The target is an HPt domain-containing protein from Parabasalia, possibly a single domain of it: MTRESLREEPVIDEEIVEQNLELMDAKFPDELMEEWNVTIIPLIHEVIDNFAKLDDMDCYQKAHKCAGSALQIGANQLGQALRTVSHLRKGGQFEPAKEIMEDVPGYLEAFEKIVAESK

The starting design is a 94-residue minibinder: MEVLDGGGEVSIYDEIDLSKITPDELRQRLLEIYRIAKKGVDKGDRVTVIVIIRKFNPDDPAKVFPIRRLQRGLKRLAERAKKKPRIIIELLRN

Backbone model:
């Protein structure tokens, strides 16, 4: 995906969130959000704050883990962006990954706002 | 998946090899099982759900989470069902 197409992605994967609501009575059930809040959000900030210091394999591995967790809880835009960054860093494409990474803090904020408003 | 529906009874049997299904396909298949079970419970039918999961890996959240959703949903259905459903979800590493 490109920087421009990622900006147009839905913040939320509505299919996942509606399945959570149907089966678990909450769009963002505590059972799923615990690892996200305790482990994954700090890891996202580590990748943001240390992006230039992380070598390509380290950045790939950390961004890949964050992307997988984001996508499974319905954070579509954020998860797709982190997956794209992880792919680009694995391929040695630092500058395109950095450009997308500049948008990631906003994607995280947009998702977290929706989670906060759903409570 | 095998579904038998009639005579006031709904029976669902499925056997799923996780090495042969994507996370999205798994999610949709388990959601279908839930919705069939829910329809049976809402009609007041006796519901049986038997799901055998093969190649289960507890360290793979993309496949663990859909299974967890189904387990929780079926538990909620059982709590409100007029006729107690029989629910067996077996998780096999092989």
């Amino acid at each position: 995906m490109t920087r421009e197409s990622l900006r147009e992605e839905p913040v939320i994967d509505e299919e996942i969130v509606e399945q959570n609501l149907e089966l678990m009575d909450a769009k963002f059930p505590d059972e799923l959000m615990e690892e996200w809040n305790v482990t994954i959000i700090p890891l996202i900030h580590e990748v943001i704050d240390n992006f230039a210091k992380l070598d390509d394999m380290d950045c790939y591995q950390k961004a890949h883990k964050c992307a997988g967790s984001a996508l499974q809880i319905g954070a579509n835009q954020l998860g797709q962006a982190l997956r794209t960054v992880s792919h680009l860093r694995k391929g040695g494409q630092f500058e395109p990954a950095k450009e997308i990474m500049e948008d990631v803090p906003g994607y995280l904020e947009a998702f977290e706002k929706i989670v906060a408003e759903s409570k | 998946m095998e579904v038998l529906d009639g005579g006031g009874e709904v029976s669902i049997y499925d056997e799923i090899d996780l090495s042969k299904i994507t996370p999205d396909e798994l999610r949709q298949r388990l959601l279908e099982i839930y919705r069939i079970a829910k329809k049976g419970v809402d009609k007041g039918d006796r519901v049986t759900v038997i799901v055998i999961i093969r190649k289960f890996n507890p360290d793979d959240p993309a496949k663990v989470f859909p299974i967890r959703r189904l387990q929780r949903g079926l538990k909620r259905l059982a709590e409100r069902a007029k006729k107690k459903p029989r629910i067996i979800i077996e998780l096999l590493r092989n």

The site is mostly helical. It includes the target's nonpolar I16, L23, M24, L32 and I73, polar Q19, N20 and Q72, and acidic E22, E31, E34 and E35, with D25 in a loop. The binder faces it with two helices. Every structure, and every gain, loss or lack of change in binding, is computed rather than measured. Each candidate is made from and compared with the incumbent, the best design up to that point.

The first candidate combines Y34I and R35N in binder helix 1, where Y34 rests against target E22 and L23 and R35 forms a salt bridge with E22. Predicted affinity goes down. The variant cannot be placed reliably on the target. Losing both an aromatic surface and a positive charge beside E22 is a plausible cause, though the two effects cannot be separated.

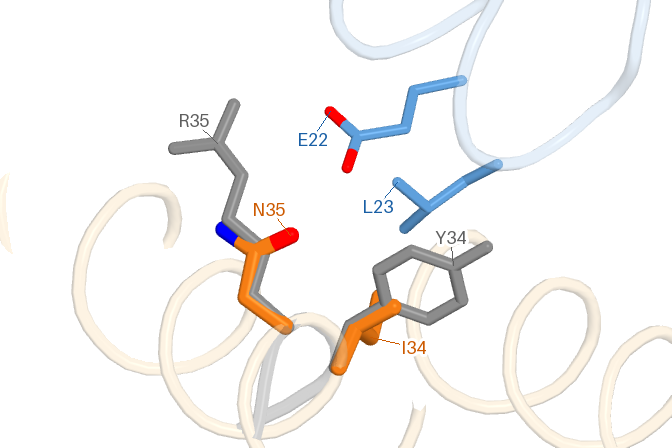
Y34I and R35N laid onto the earlier pose near target E22 and L23, with old side chains gray, new ones orange and target residues blue. The close-ups each come from a single predicted structure, whose polar contacts are dashed; the description keeps to bonds found in a majority of the models.

The next replacement is L31I, at a helix 1 leucine that only grazes target Q19, E22 and L23. Modelled binding worsens sharply, and no dependable pose emerges. Such light contacts do not explain so large a loss, although isoleucine branches closer to the backbone and may suit this helix less well.

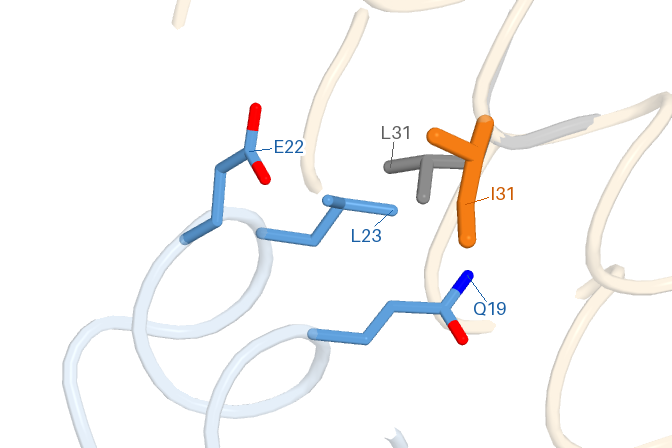
L31I laid onto the earlier pose, beside target Q19, E22 and L23.

Consider R69Q, in helix 2. The arginine lies against target Q19, L23 and M24 and hydrogen-bonds to N20 and the backbone of Q72. The replacement is predicted to hurt binding. With the pose uncertain, one can only infer that the shorter, polar glutamine covers this partly nonpolar patch poorly.

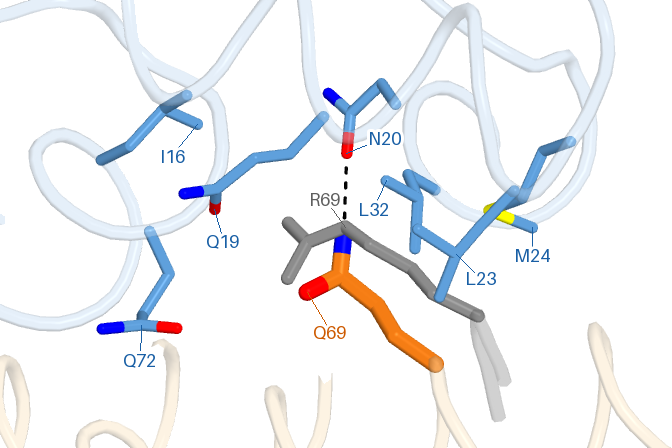
R69Q with target residues including N20, L23, M24 and Q72.

R69F changes the same arginine and comes with R76N, which replaces a helix 2 residue that packs and forms a salt bridge with target D25. Predicted affinity goes up, and this candidate becomes the incumbent. F69 sits against target N20, L23, M24 and L32, while N76 hydrogen-bonds to D25. Binder R27 gives up its salt bridge with target E15 for hydrogen bonds to Q19, N20 and Q72. An aromatic ring probably suits the nonpolar patch, but neither replacement is tested alone.

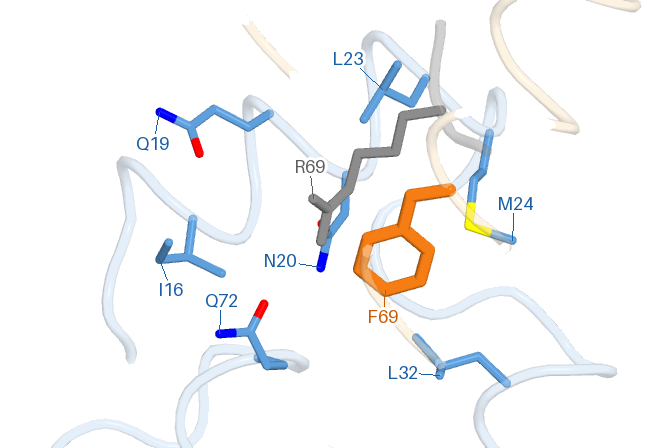
R69F with target residues including N20, L23, M24 and L32.

R27K and A62V are made together. Besides its three hydrogen bonds, R27 in helix 1 touches target I16, and A62 in helix 2 meets target G68. Computed binding is much weaker, with no trustworthy pose. Lysine keeps the charge but lacks the branched guanidinium group that can engage several partners, and valine may crowd the target helix. Either could be responsible.

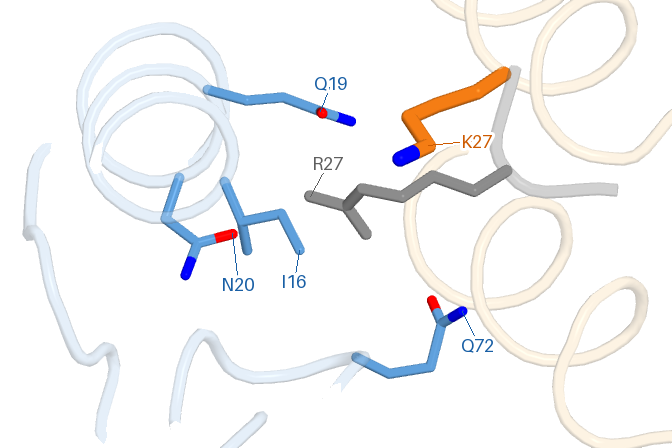
R27K with target I16, Q19, N20 and Q72.

Next is L4N, in the binder's first strand, where the leucine has no persistent contact with the target. It hurts predicted binding. The asparagine is likewise out of contact, and the hydrogen bond between binder N76 and target D25 disappears. The effect is presumably indirect, since contacts at position 4 cannot account for it.

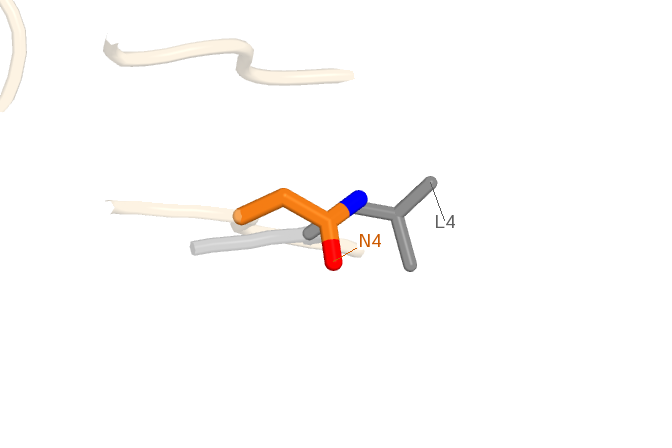
L4N, with no target residue close enough to be drawn.

Another candidate pairs D24N with N76K. D24, in helix 1, brushes target Q72 and R83, and N76 holds its hydrogen bond to target D25. Predicted affinity rises substantially, and both replacements enter the incumbent. N24 hydrogen-bonds to target Q72. K76 packs against target D25, hydrogen-bonds to the backbone of M24 and D25, and forms a salt bridge with E31. Binder Q28, L30 and L31 also gain contacts with target Q19, L23 and E22, respectively. Removing a negative charge and adding a positive one likely suits this acidic site, though the share of each is unknown.

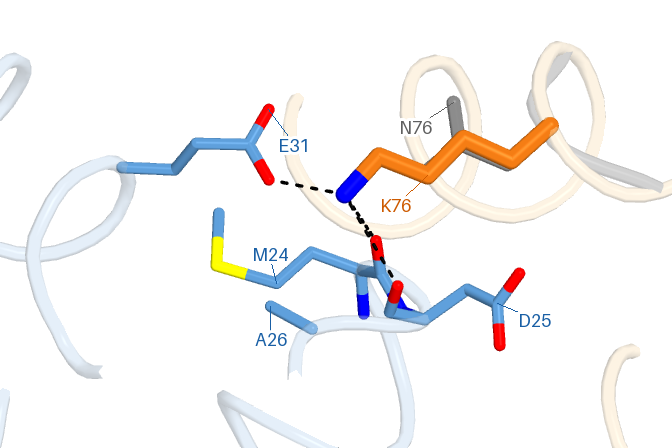
N76K near target M24, D25, A26 and E31, with the old binder laid onto the new pose.

R80N alters a helix 2 arginine that forms a salt bridge with target D25. Modelled binding worsens greatly. N80 keeps no lasting contact, and the recently gained contacts of binder Q28, L30 and L31 are lost. The salt bridge may therefore help hold the whole binder in position, which a short, neutral side chain cannot do.

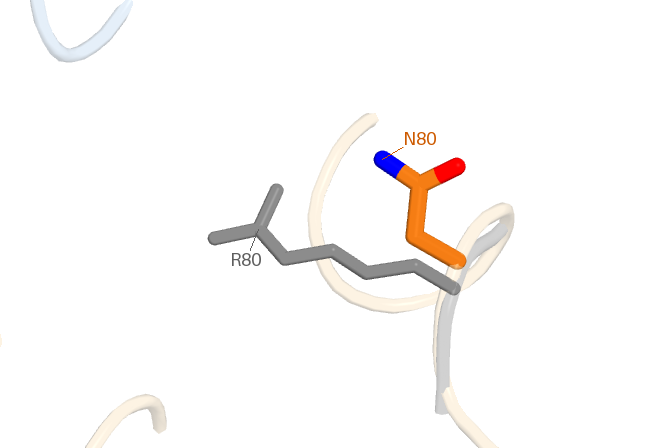
R80N with the old binder laid onto the new pose and no target residue near enough to be drawn.

Consider L31R with A62Y. L31 now packs against target Q19, E22 and L23, whereas A62 only skims G68, S69 and Q72. The pair is predicted to hurt binding badly. R31 retains Q19 alone, and Y62 lies against target G68 and Q72, while binder P61 and F65 lose target I40 and I73. The arginine may cover L23 poorly, or the bulky tyrosine may push helix 2 away.

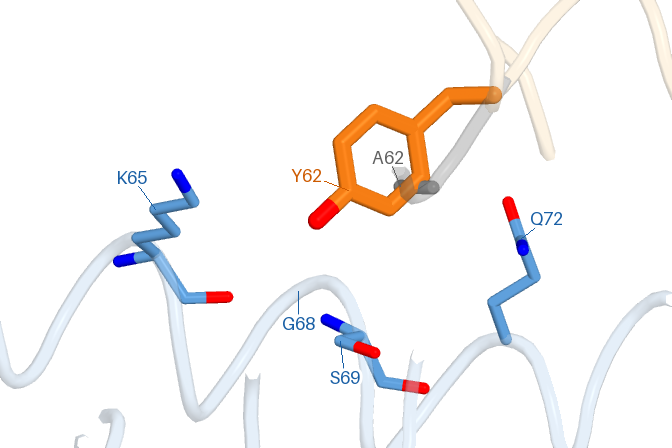
A62Y with target K65, G68, S69 and Q72.

R27M and R72A come next. R27 touches target I16 and hydrogen-bonds to Q19 and Q72, and R72 in helix 2 touches target M24 and forms salt bridges with E31, E34 and E35. Predicted affinity falls steeply, and the complex cannot be modelled with confidence. Neither new side chain can reproduce those polar interactions, a likely reason for the combined loss.

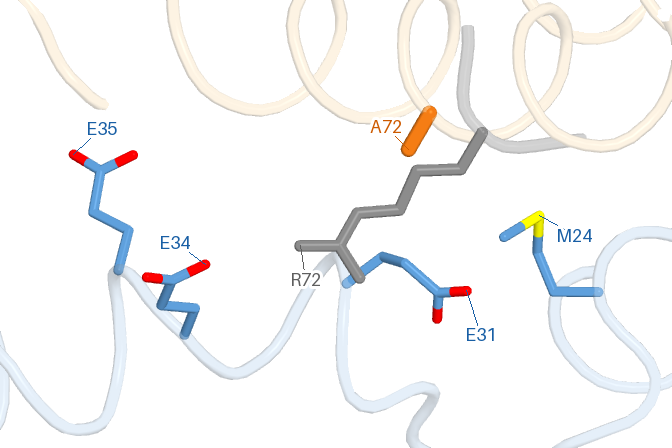
R72A with target M24, E31, E34 and E35.

The following candidate carries P66H, at a helix 2 proline in marginal contact with target L23. Computed binding improves, and H66 is carried forward. The histidine hydrogen-bonds to target N20 and rests against Q72, which binder F65 also regains, although binder P61 and F69 lose target I40 and I73. The benefit probably comes from a ring that can both pack and hydrogen-bond, and removing a proline may also ease the helix.

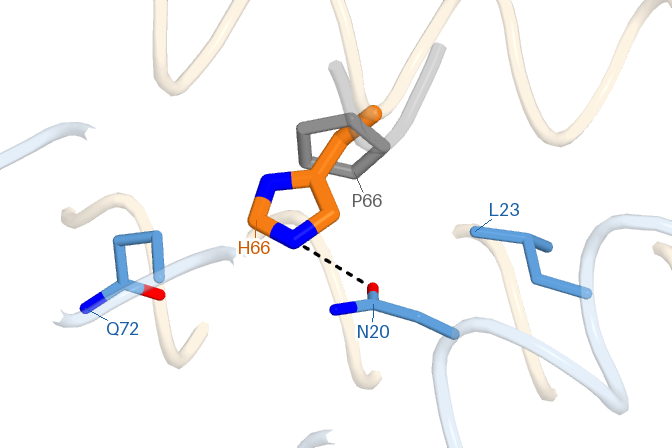
P66H with target N20, L23 and Q72.

Y34N and F69Y change two aromatic residues. Y34 packs against target E22 and D25 and hydrogen-bonds to D25, and F69 covers target N20, L23, M24, L32 and E35. They are predicted to hurt binding severely, leaving no reliable pose. Asparagine gives up the ring at 34, and tyrosine may bring a hydroxyl into nonpolar surroundings at 69, but the blame cannot be divided.

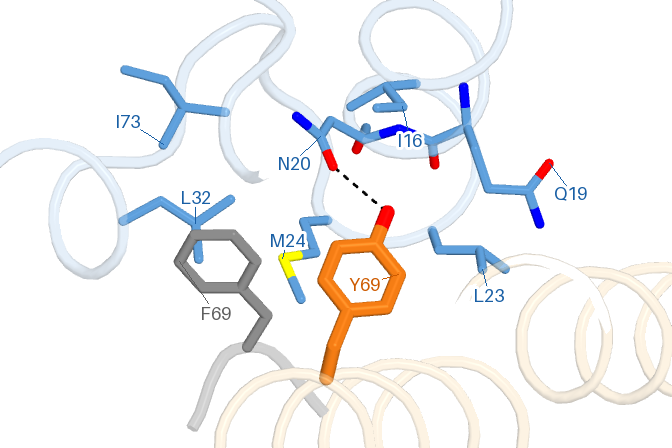
F69Y with target residues including N20, L23, M24 and L32.

N24D, a return to the starting residue, is combined with F65I. N24 hydrogen-bonds to target Q72, and F65 in helix 2 lies against target E35, S69, Q72 and I73. Predicted affinity drops by a wide margin. The binder shifts, D24 has no stable partner, and I65 makes only faint contact with target L32 and Q72. The lost hydrogen bond and the smaller packing surface may both contribute.

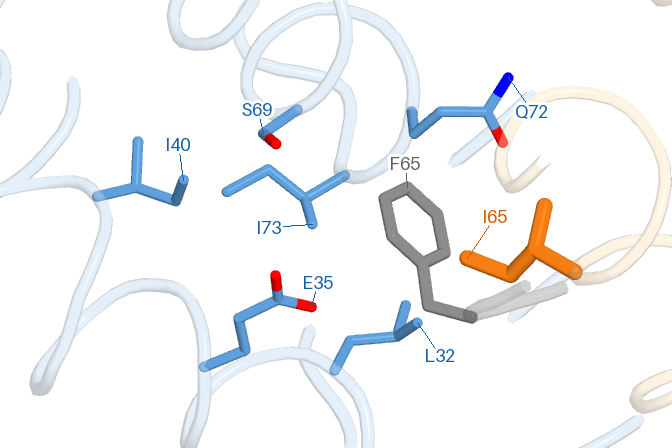
F65I with target residues including E35, S69, Q72 and I73.

The next pair is R35K and K76E. R35 packs and forms a salt bridge with target E22, and K76 engages target M24, D25 and E31. Modelled binding is far weaker. In a displaced pose, K35 hydrogen-bonds to the backbone of target L23, E76 sits near the like charge of target E34, and binder P23, N24 and R27 lose their contacts with the Q72 side of the site. Repulsion is a likely factor, alongside the lost salt bridges.

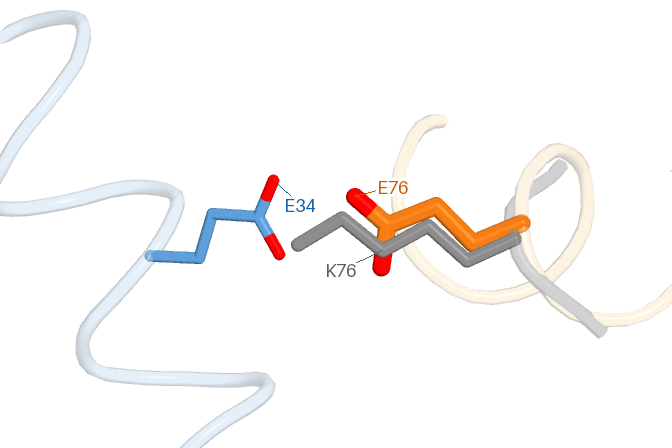
K76E near target E34, with the old binder laid onto the new pose.

Consider R35K again, now with Y34W, so that both residues lying against target E22 change. This is predicted to hurt binding greatly. The pose again moves, with W34 against target M24 and E31 and K35 scarcely reaching L23. Both candidates containing K35 lose its salt bridge to E22, which suggests that arginine's reach matters, although the larger tryptophan could also displace the helix.

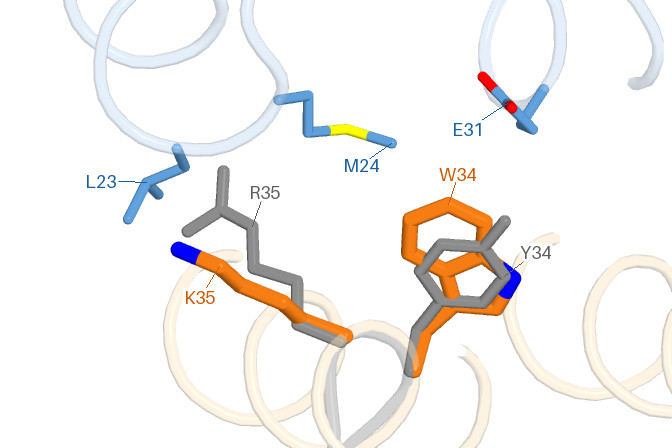
Y34W and R35K near target L23, M24 and E31, with the old binder laid onto the new pose.

L31Q and F69L alter the residues on each binder helix that pack against target L23 and its neighbors. Predicted affinity goes down sharply, and no credible pose is found. A polar side chain at 31 and a smaller one at 69 may together leave too little nonpolar cover for this patch.

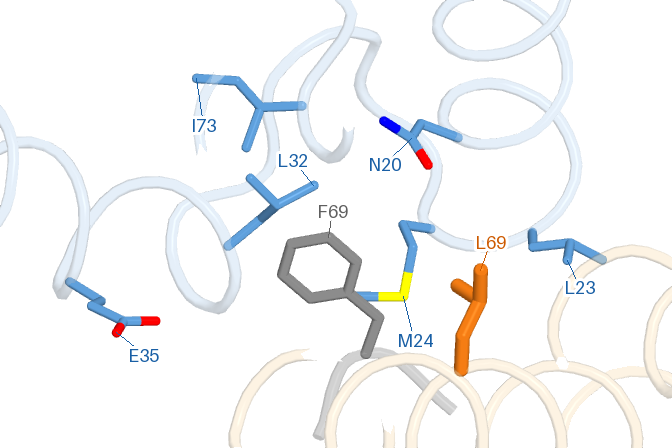
F69L with target residues including N20, L23, M24 and L32.

F69L also appears with R72W, which replaces the arginine paired with target E31, E34 and E35. Computed binding worsens, and the incumbent stands. Of the phenylalanine's partners, L69 keeps only target L32. W72 packs against target M24, E31 and L32 but cannot form salt bridges. Its bulk may partly make up for the smaller leucine, though apparently not for all that is lost.

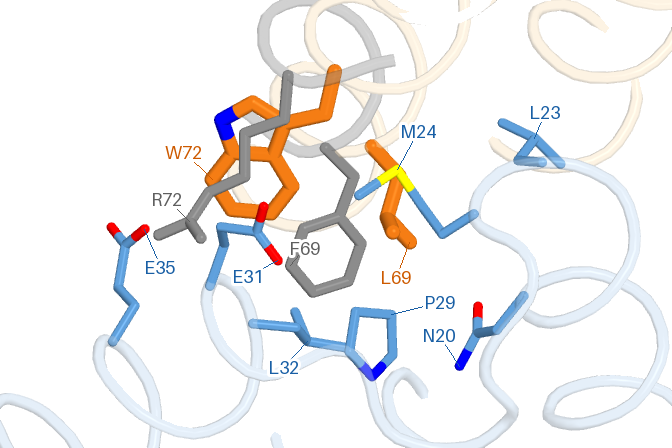
F69L and R72W with target residues including M24, E31, L32 and E35.

The best design overall is the P66H incumbent, which differs from the start by D24N, P66H, R69F and R76K. It has a confidently modelled interface and is predicted to bind far better than the starting design.

Its sequence is: MEVLDGGGEVSIYDEIDLSKITPNELRQRLLEIYRIAKKGVDKGDRVTVIVIIRKFNPDDPAKVFHIRFLQRGLKKLAERAKKKPRIIIELLRN

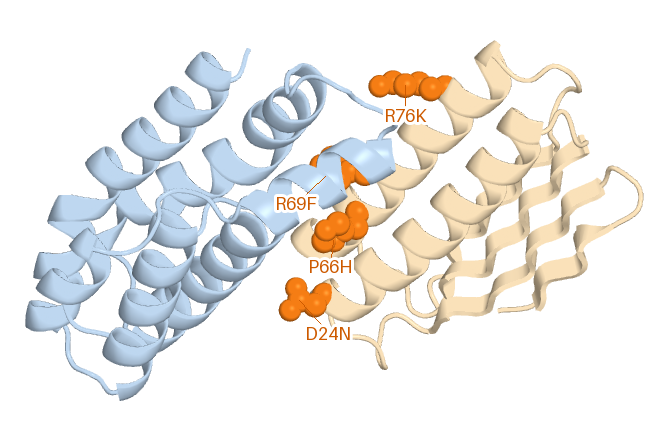
The final complex, target pale blue and binder pale orange, with side chains that differ from the start shown as orange spheres.

The predictions favor a binder with a nonpolar center and a positively charged rim. At the center, F69 covers target L23, M24 and L32, supported by L30 and L31 on L23 and F65 on I73. At the rim, long basic side chains meet the target's acids: R35 with E22, R68 with E35, R72 with E31, E34 and E35, K76 with E31, and R80 with D25. Hydrogen-bonding residues complete the interface, with N24, R27, Q28 and H66 addressing target Q19, N20 and Q72, and Y34 reaching D25.

Single replacements support histidine at binder position 66, leucine at 31, arginine at 80 and leucine at 4, away from the interface, and they disfavor glutamine at 69. The other preferences rest on paired replacements or modelled contacts and are less certain. They argue against acidic residues at 24 and 76, larger residues at 62, and smaller ones at 65 and 69. Even conservative changes warrant caution, since lysine at 27 or 35, tryptophan at 34 and tyrosine at 69 appear only in candidates with weaker predicted binding.